Scientist: The binder covers a largely hydrophobic surface of lysozyme, made up of a strand, a short helix and a loop with aromatic side chains. It is a helical minibinder of 63 residues.

The target sequence is: MSIGKTYTVTGTSFTGSLVFNYDLNGVLTGFDLDGELTPQQIGWLYSGRFPFTEVGMKMFVAITNFTVHGGELDLSFENFWNMYGYKIGKKVMAENIWKRMSRADKIKALTAIKPYNAHLARHVRKDKAHASTYLNQRMYENDFNKF

The starting binder is: MSAEEEFLRRFRRVVRLAIRLRAEYPDPPRAERAAQAVLARNAGGEPKTPEENERLFRELLRR

The predicted pose of the binder on its target:
């Protein structure tokens, strides 16, 4: 799982919701529809305007009377802790570090988890750092894709 | 199942396929055009199988 943005779309003319997930590059990574759409709304999905990109979602808002919510990154410690996955060590220490981190550093930390895991898979003798060490030593600033 | 429910189920399947196939290709504008074309070809007429949609998507990427 990678960090991204979730948009939830609702409207008075249909029941349920549309959910669009985008990565940080604005590329659609997930879609769900729970509810019933009118034939006209279904036609929109095929009109060449399906929002495969975040930019396209913004055009969607401009064209329809739908209500669009979200588009915010989940920068909570709980999301980091779950995404990091190695739930060993001093959780409270990691959480305290997280709370003091800038928004930019939180984004870097979340974004680097996947490259870090890939690096570890290529170097099976290296141990994954505890979350507190990963954060405290700013390990997310390494370019894990180079080695 | 109503015709609308069947149509939406099929639509979801095509979108999920397009998301997966786009992830395999490094050229996002080309992959997006192919995905839109696959969706459009599934809007009317006979339903396409997943295999037909994948073949169409890959063919459009080669152009």
């Amino acid at each position: 799982m990678s960090i991204g943005k979730t948009y939830t779309v609702t409207g008075t003319s249909f029941t349920g919701s549309l959910v669009f997930n985008y990565d940080l590059n604005g590329v659609l990574t997930g879609f769900d529809l729970d509810g019933e759409l009118t034939p006209q709304q279904i036609g929109w999905l095929y009109s060449g305007r399906f929002p495969f990109t975040e930019v396209g979602m913004k055009m969607f808002v401009a064209i329809t009377n739908f209500t669009v919510h979200g588009g915010e990154l989940d920068l909570s410690f709980e999301n980091f802790w779950n995404m990091y996955g190695y739930k060993i060590g001093k959780k409270v220490m990691a959480e305290n570090i997280w709370k003091r981190m800038s928004r930019a550093d939180k984004i870097k930390a979340l974004t680097a988890i996947k490259p870090y895991n890939a690096h570890l898979a290529r170097h099976v003798r290296k141990d994954k750092a505890h979350a507190s060490t990963y954060l405290n030593q700013r390990m997310y600033e390494n370019d894990f894709n180079k080695f | 199942m109503s015709a609308e429910e069947e149509f939406l189920r099929r639509f979801r399947r095509v979108v999920r396929l397009a998301i997966r196939l786009r992830a395999e290709y490094p050229d996002p504008p080309r992959a997006e055009r192919a995905a839109q074309a696959v969706l459009a070809r599934n809007a009317g007429g006979e339903p396409k199988t997943p295999e037909e949609n994948e073949r169409l998507f890959r063919e459009l990427l080669r152009r």

How do they meet?

Colleague: The binder's first helix lies across the target's strand, around F31 and L33, and its helix, around I42 and Y46. The binder's second helix covers target Y46 and the loop bearing F50 and F52. All structures and outcomes here are computed, not measured.

Scientist: Take F to Y at position 11, R to I at position 22 and A to E at position 43 in the binder. What happens?

Colleague: F11 sits among target F31, L45, Y46 and F50, R22 hydrogen-bonds to the target's F52 backbone, and A43 meets target Y46. The variant scores below the start, with no reliable placement. The added hydroxyl may suit that hydrophobic pocket poorly.

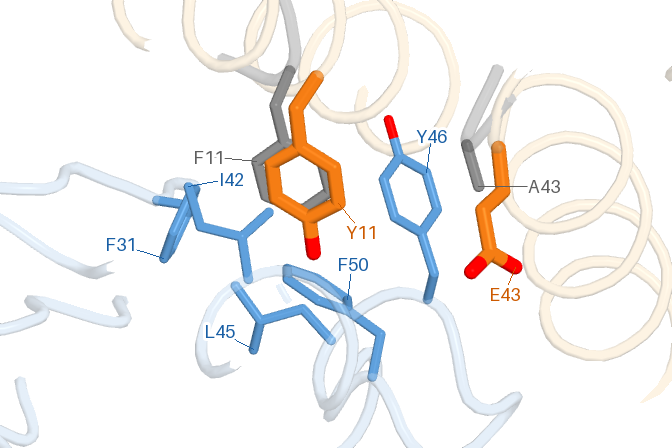
F to Y at position 11 and A to E at position 43 near target F31, Y46 and F50, with old side chains gray, new ones orange and target residues blue. In every panel, a dashed line is a polar contact in that particular model; the text counts only contacts that most of the models share.

Scientist: What about R to E at position 12, A to M at position 35 and N to Y at position 42?

Colleague: R12 hydrogen-bonds to the target's L33 backbone, A35 rests on target F52, and N42 grazes target Y46. This is a predicted loss. The new contacts are uncertain, so the cause stays open.

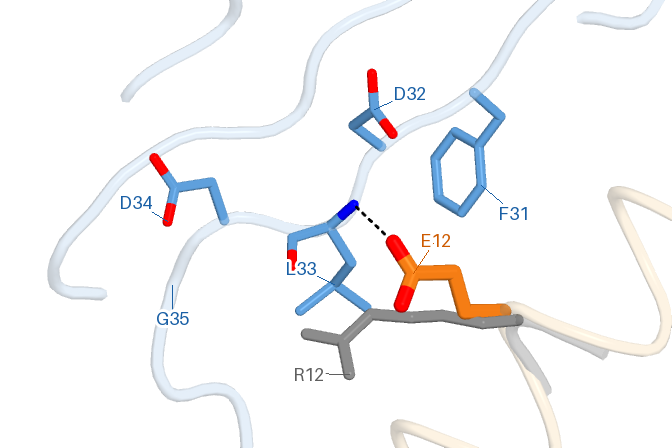
R to E at position 12, beside target D32, L33 and D34.

Scientist: And L to I at position 8 with A to I at position 35?

Colleague: L8 touches target L33 and I42, and A35 target F52. The pair scores below the start and has no dependable pose. Isoleucine branches close to the backbone, which may fit these helical sites badly.

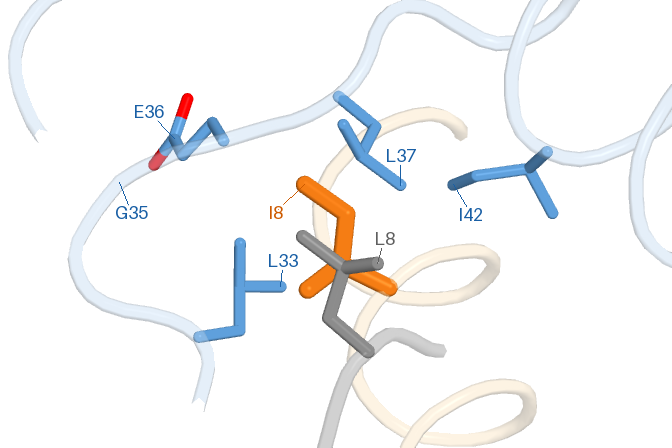
L to I at position 8, near target L33 and I42.

Scientist: How about I to F at position 19 and A to I at position 43?

Colleague: I19 lies over target L28, T29 and G30, while A43, in a binder loop, meets target Y46. The predicted loss is large. No clear arrangement emerges, but extra bulk could crowd either site.

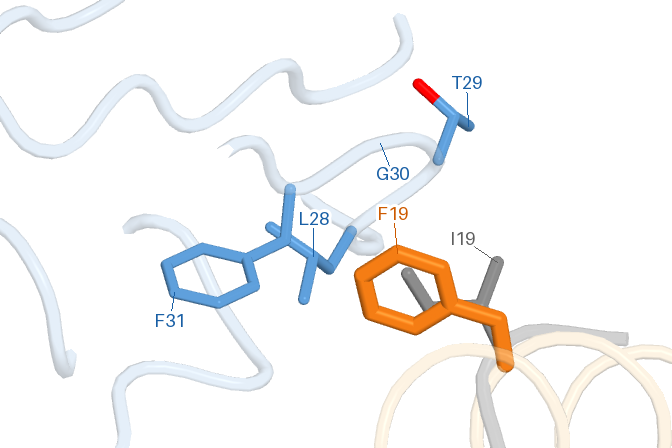
I to F at position 19, by target L28, T29 and G30.

Scientist: Suppose we take L to F at position 8, A to R at position 18 and Q to N at position 36?

Colleague: L8 contacts target L33 and I42, A18 faces target F52, and Q36 hydrogen-bonds to the target backbone at G48 and F50. This scores far below the start, its pose unresolved. A long, charged arginine against target F52 is one possible cause.

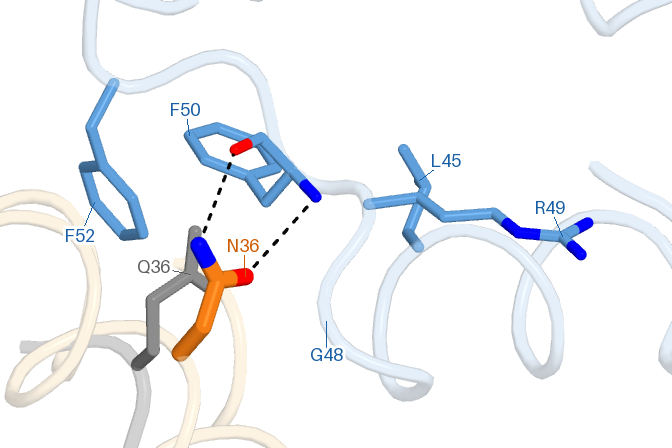
Q to N at position 36, near target G48, R49 and F50.

Scientist: What of F to Y at position 11, V to K at position 15 and Q to A at position 36?

Colleague: F11 and V15 share target F31 and F50, and Q36 bonds to the target loop. A large predicted loss follows. The pose is doubtful, but lysine would bring charge into an aromatic patch, and alanine cannot make side-chain hydrogen bonds.

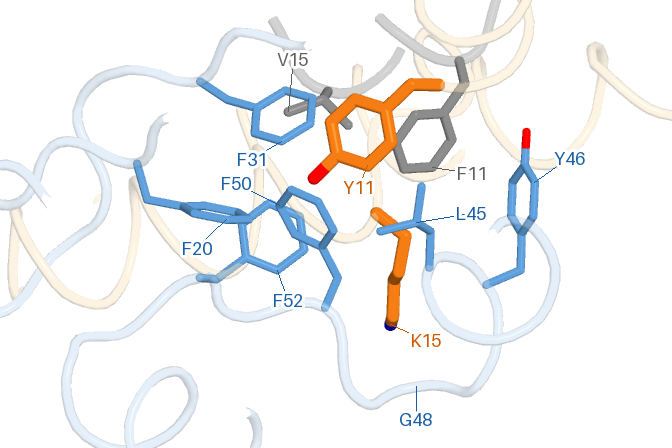
F to Y at position 11 and V to K at position 15, overlaid on the earlier pose near target F31 and F50.

Scientist: Then F to L at position 11, E to M at position 32 and Q to I at position 36?

Colleague: F11 occupies the hydrophobic pocket, while E32 and Q36 flank target F52. The variant scores below the start and cannot be placed reliably. Leucine may fill the pocket less well than a ring does.

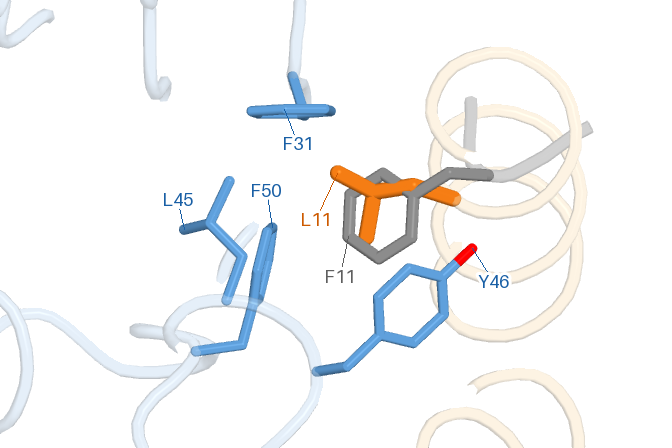
F to L at position 11, among target F31, L45, Y46 and F50.

Scientist: What comes of E to I at position 4 and L to H at position 39?

Colleague: E4 only brushes target L37 and P39, whereas L39 nestles among target Y46, F50 and F52. The result is a large predicted loss, without a trustworthy pose. Polar histidine may be a poor substitute for leucine between those rings.

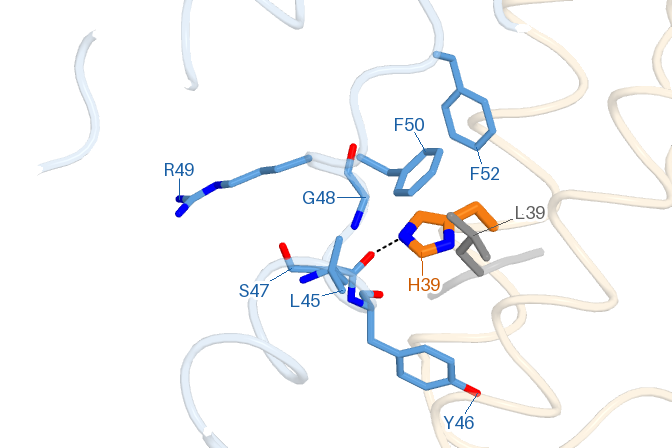
L to H at position 39, near target Y46, F50 and F52.

Scientist: Consider V to T at position 15, A to H at position 18 and I to V at position 19.

Colleague: V15 touches target F31 and F50, A18 target F52, and I19 target L28 through G30. The variant scores far below the start. Its contacts are unclear, though a more polar, less filled hydrophobic face is a plausible reason.

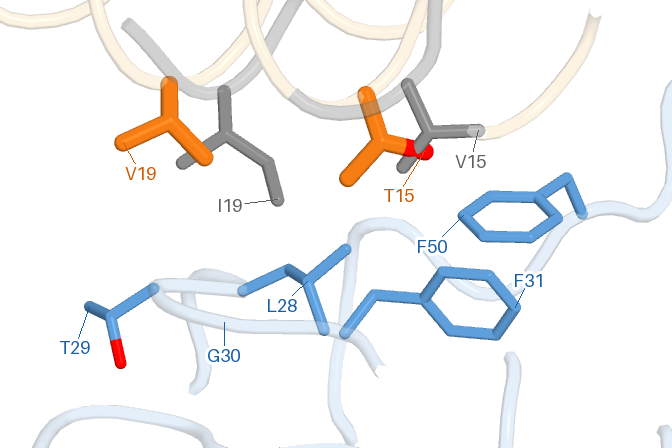
I to V at position 19 and V to T at position 15, overlaid on the earlier pose near target L28, F31 and F50.

Scientist: And E to K at position 32, A to V at position 35 and L to T at position 39?

Colleague: All three original residues contact target F52 from the second helix. This brings a large predicted loss and no settled pose. Threonine may be too short and polar to replace leucine, though the other changes could matter too.

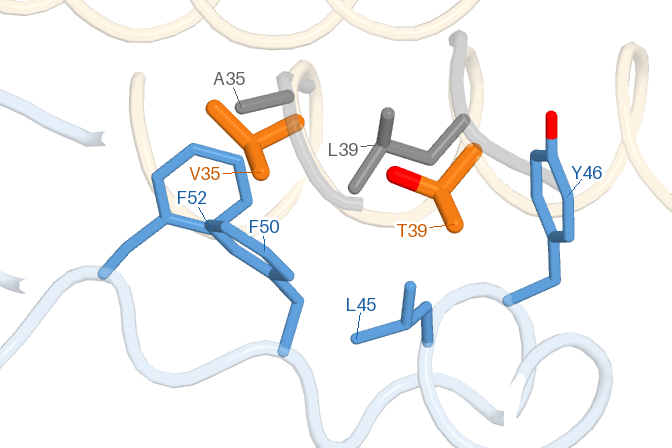
L to T at position 39 and A to V at position 35, overlaid on the earlier pose near target Y46, F50 and F52.

Scientist: How do R to H at position 12, Q to L at position 36 and N to Y at position 42 fare?

Colleague: R12 and Q36 bond to the backbone of the target's strand and loop respectively, and N42 skims target Y46. Together the changes score far below the start. With the placement uncertain, contacts cannot explain why.

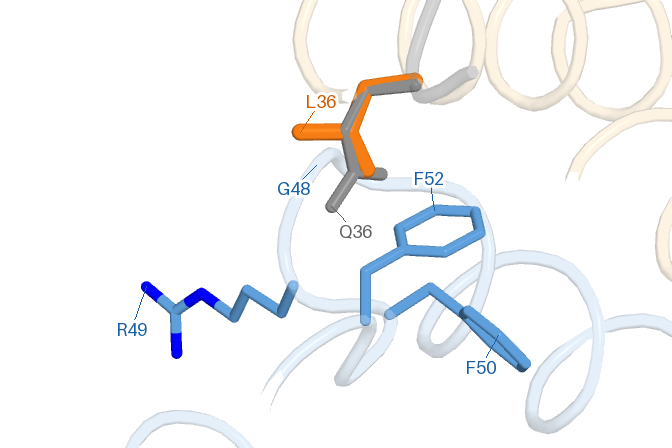
Q to L at position 36, by target G48, F50 and F52.

Scientist: What about L to R at position 8, Q to F at position 36 and A to K at position 43?

Colleague: L8 meets target L33 and I42, Q36 the target loop, and A43 target Y46. This scores level with the start, which remains the best design so far. R8 hydrogen-bonds to the target's L37 backbone and K43 to target S47, while F36 lies against the loop without glutamine's bonds. These effects may cancel.

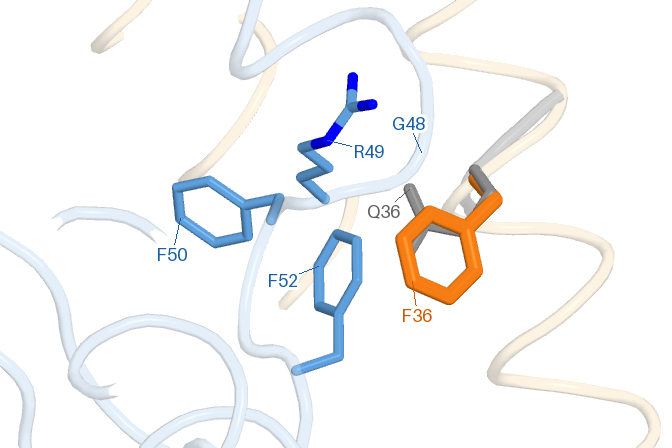
Q to F at position 36, near target G48, F50 and F52.

Scientist: And R to V at position 22 with Q to N at position 36?

Colleague: R22 bonds to the target backbone at F52, and Q36 at G48 and F50. The variant scores far above the start and becomes the best design so far. N36 bonds to the backbone of target R49 and F50. V22 and I19 touch target F52, and E32 now bonds to its backbone. Shorter side chains may let the loop settle closer, but neither change is isolated, and N36 also appears in an earlier losing variant.

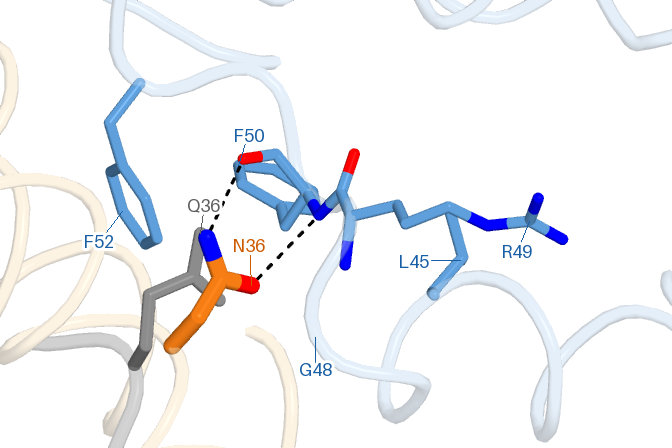
Q to N at position 36, beside target R49, F50 and F52.

Scientist: From there, what about F to Y at position 7, A to L at position 18 and A to R at position 40?

Colleague: F7 leans on target I42 and Y46, A18 meets target F52, and A40 just reaches target Y46. This is a predicted gain, and all three changes carry forward. Y7 keeps its neighbours and adds a hydrogen bond involving backbone with target Y46, while R40 stays peripheral. L18 may cover target F52 more fully than alanine.

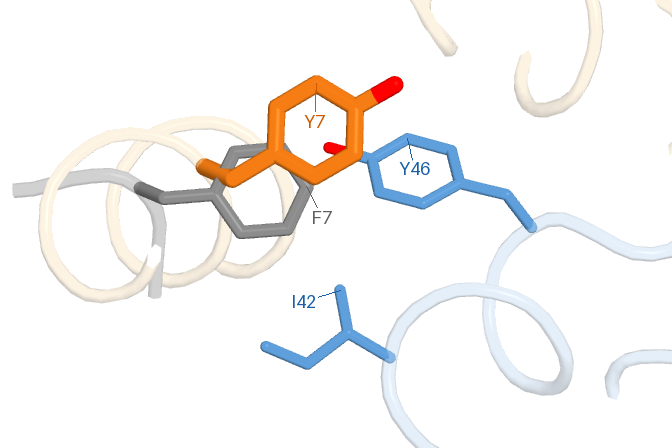
F to Y at position 7, near target I42 and Y46.

Scientist: What follows from V to F at position 15 and N to E at position 36?

Colleague: V15 touches target F50, and N36 bonds to the backbone of target R49 and F50. The pair scores far below the best design so far, with no convincing pose. Phenylalanine may be too bulky, and glutamate lacks asparagine's hydrogen-bond donor.

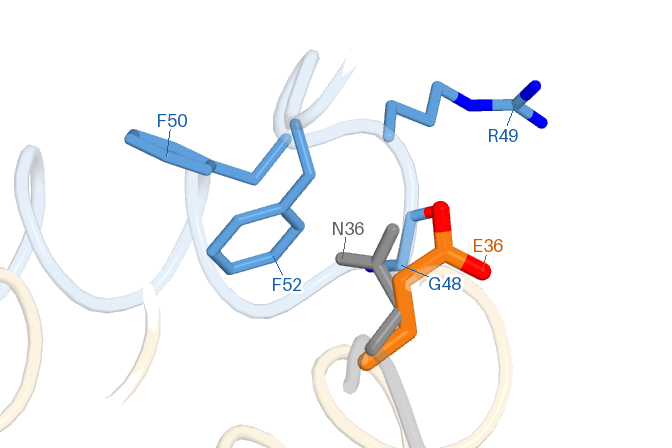
N to E at position 36, by target G48, R49 and F50.

Scientist: And R to E at position 9, L to F at position 17 and E to R at position 24?

Colleague: None of these first-helix residues has a consistent target contact. The prediction is essentially unchanged, and the changes are not kept. Their replacements also make no lasting contact, which probably explains it.

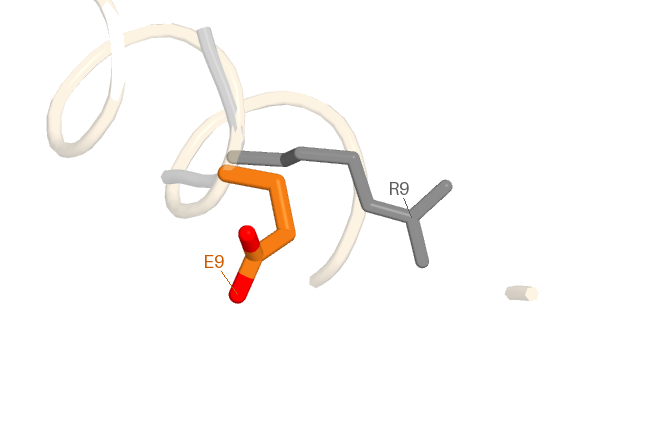
R to E at position 9, with no target residue close enough to draw.

Scientist: How about E to R at position 4, L to Y at position 39 and R to Q at position 40?

Colleague: E4 now touches target P39 and I42, L39 sits among target Y46, F50 and F52, and R40 skirts target Y46 through G48. This scores below the best design so far. R4 and Y39 bond to the target backbone at L37 and L45 respectively, but Y39 leaves target F50 and F52, and N36 loses its bond to target R49. The new bonds apparently fail to offset a poorer fit to the loop.

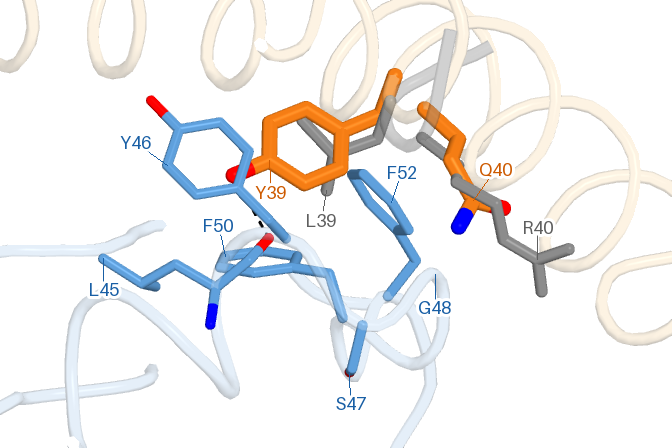
L to Y at position 39 and R to Q at position 40, near target L45, Y46 and F50.

Scientist: What of L to K at position 8, R to N at position 10 and R to K at position 12?

Colleague: L8 and R12 lie against target L33, R12 also bonding to its backbone, and R10 grazes target Y46. The changes give a predicted gain and are kept. K8 touches target L33 and I42 and bonds to the target's G35 backbone. K12 retains contact without the bond, and N10 remains marginal. Lysine may suit position 8 because its carbon chain covers hydrophobic residues while its tip reaches backbone, though its contribution is not isolated.

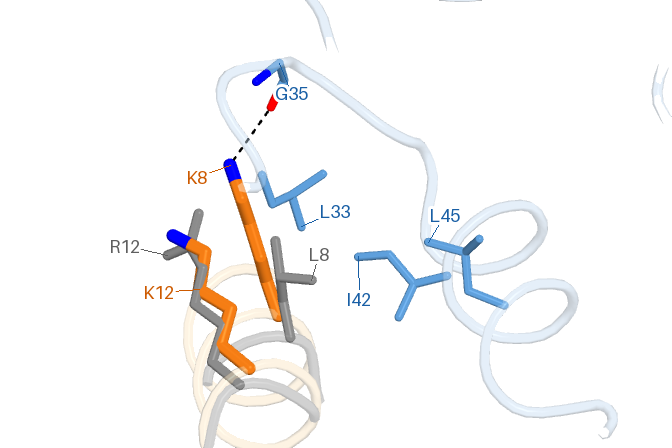
L to K at position 8 and R to K at position 12, near target L33, G35 and I42.

Scientist: Which design is best overall?

Colleague: That variant, which scores far above the start and has a confidently predicted interface. It carries Y7, K8, N10, K12, L18, V22, N36 and R40.

Its sequence is: MSAEEEYKRNFKRVVRLLIRLVAEYPDPPRAERAANAVLRRNAGGEPKTPEENERLFRELLRR

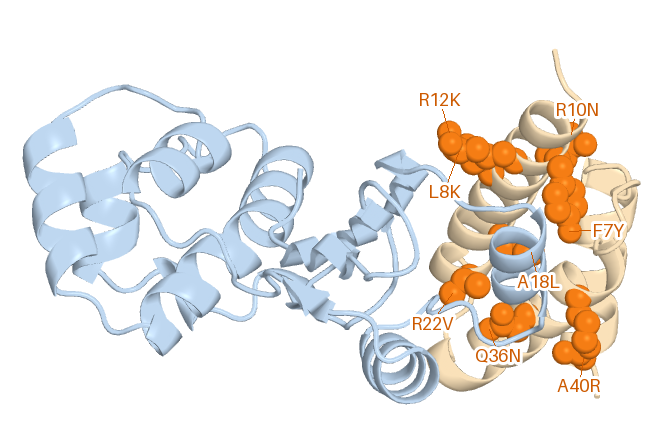
The final complex, with the target pale blue, the binder pale orange and side chains that differ from the start as orange spheres.

Scientist: So what does this target want from a binder?

Colleague: The predictions favor a hydrophobic centre: binder F11 and V15 against target F31 and F50, I19 over the target strand, and L39 among the target's aromatic rings. Around target F52 they favor nonpolar L18 and V22 and a small A35. At the edges, they favor side chains that hydrogen-bond to target backbone, namely binder K8, E32 and the short amide of N36, along with aromatic Y7 against the target helix.

Because the changes come in groups, each preference is an inference. Still, every variant altering binder position 11, 15, 19, 35 or 39 is a predicted loss. The predictions favor preserving size and shape there, and avoiding charged or polar groups at those sites and at position 18.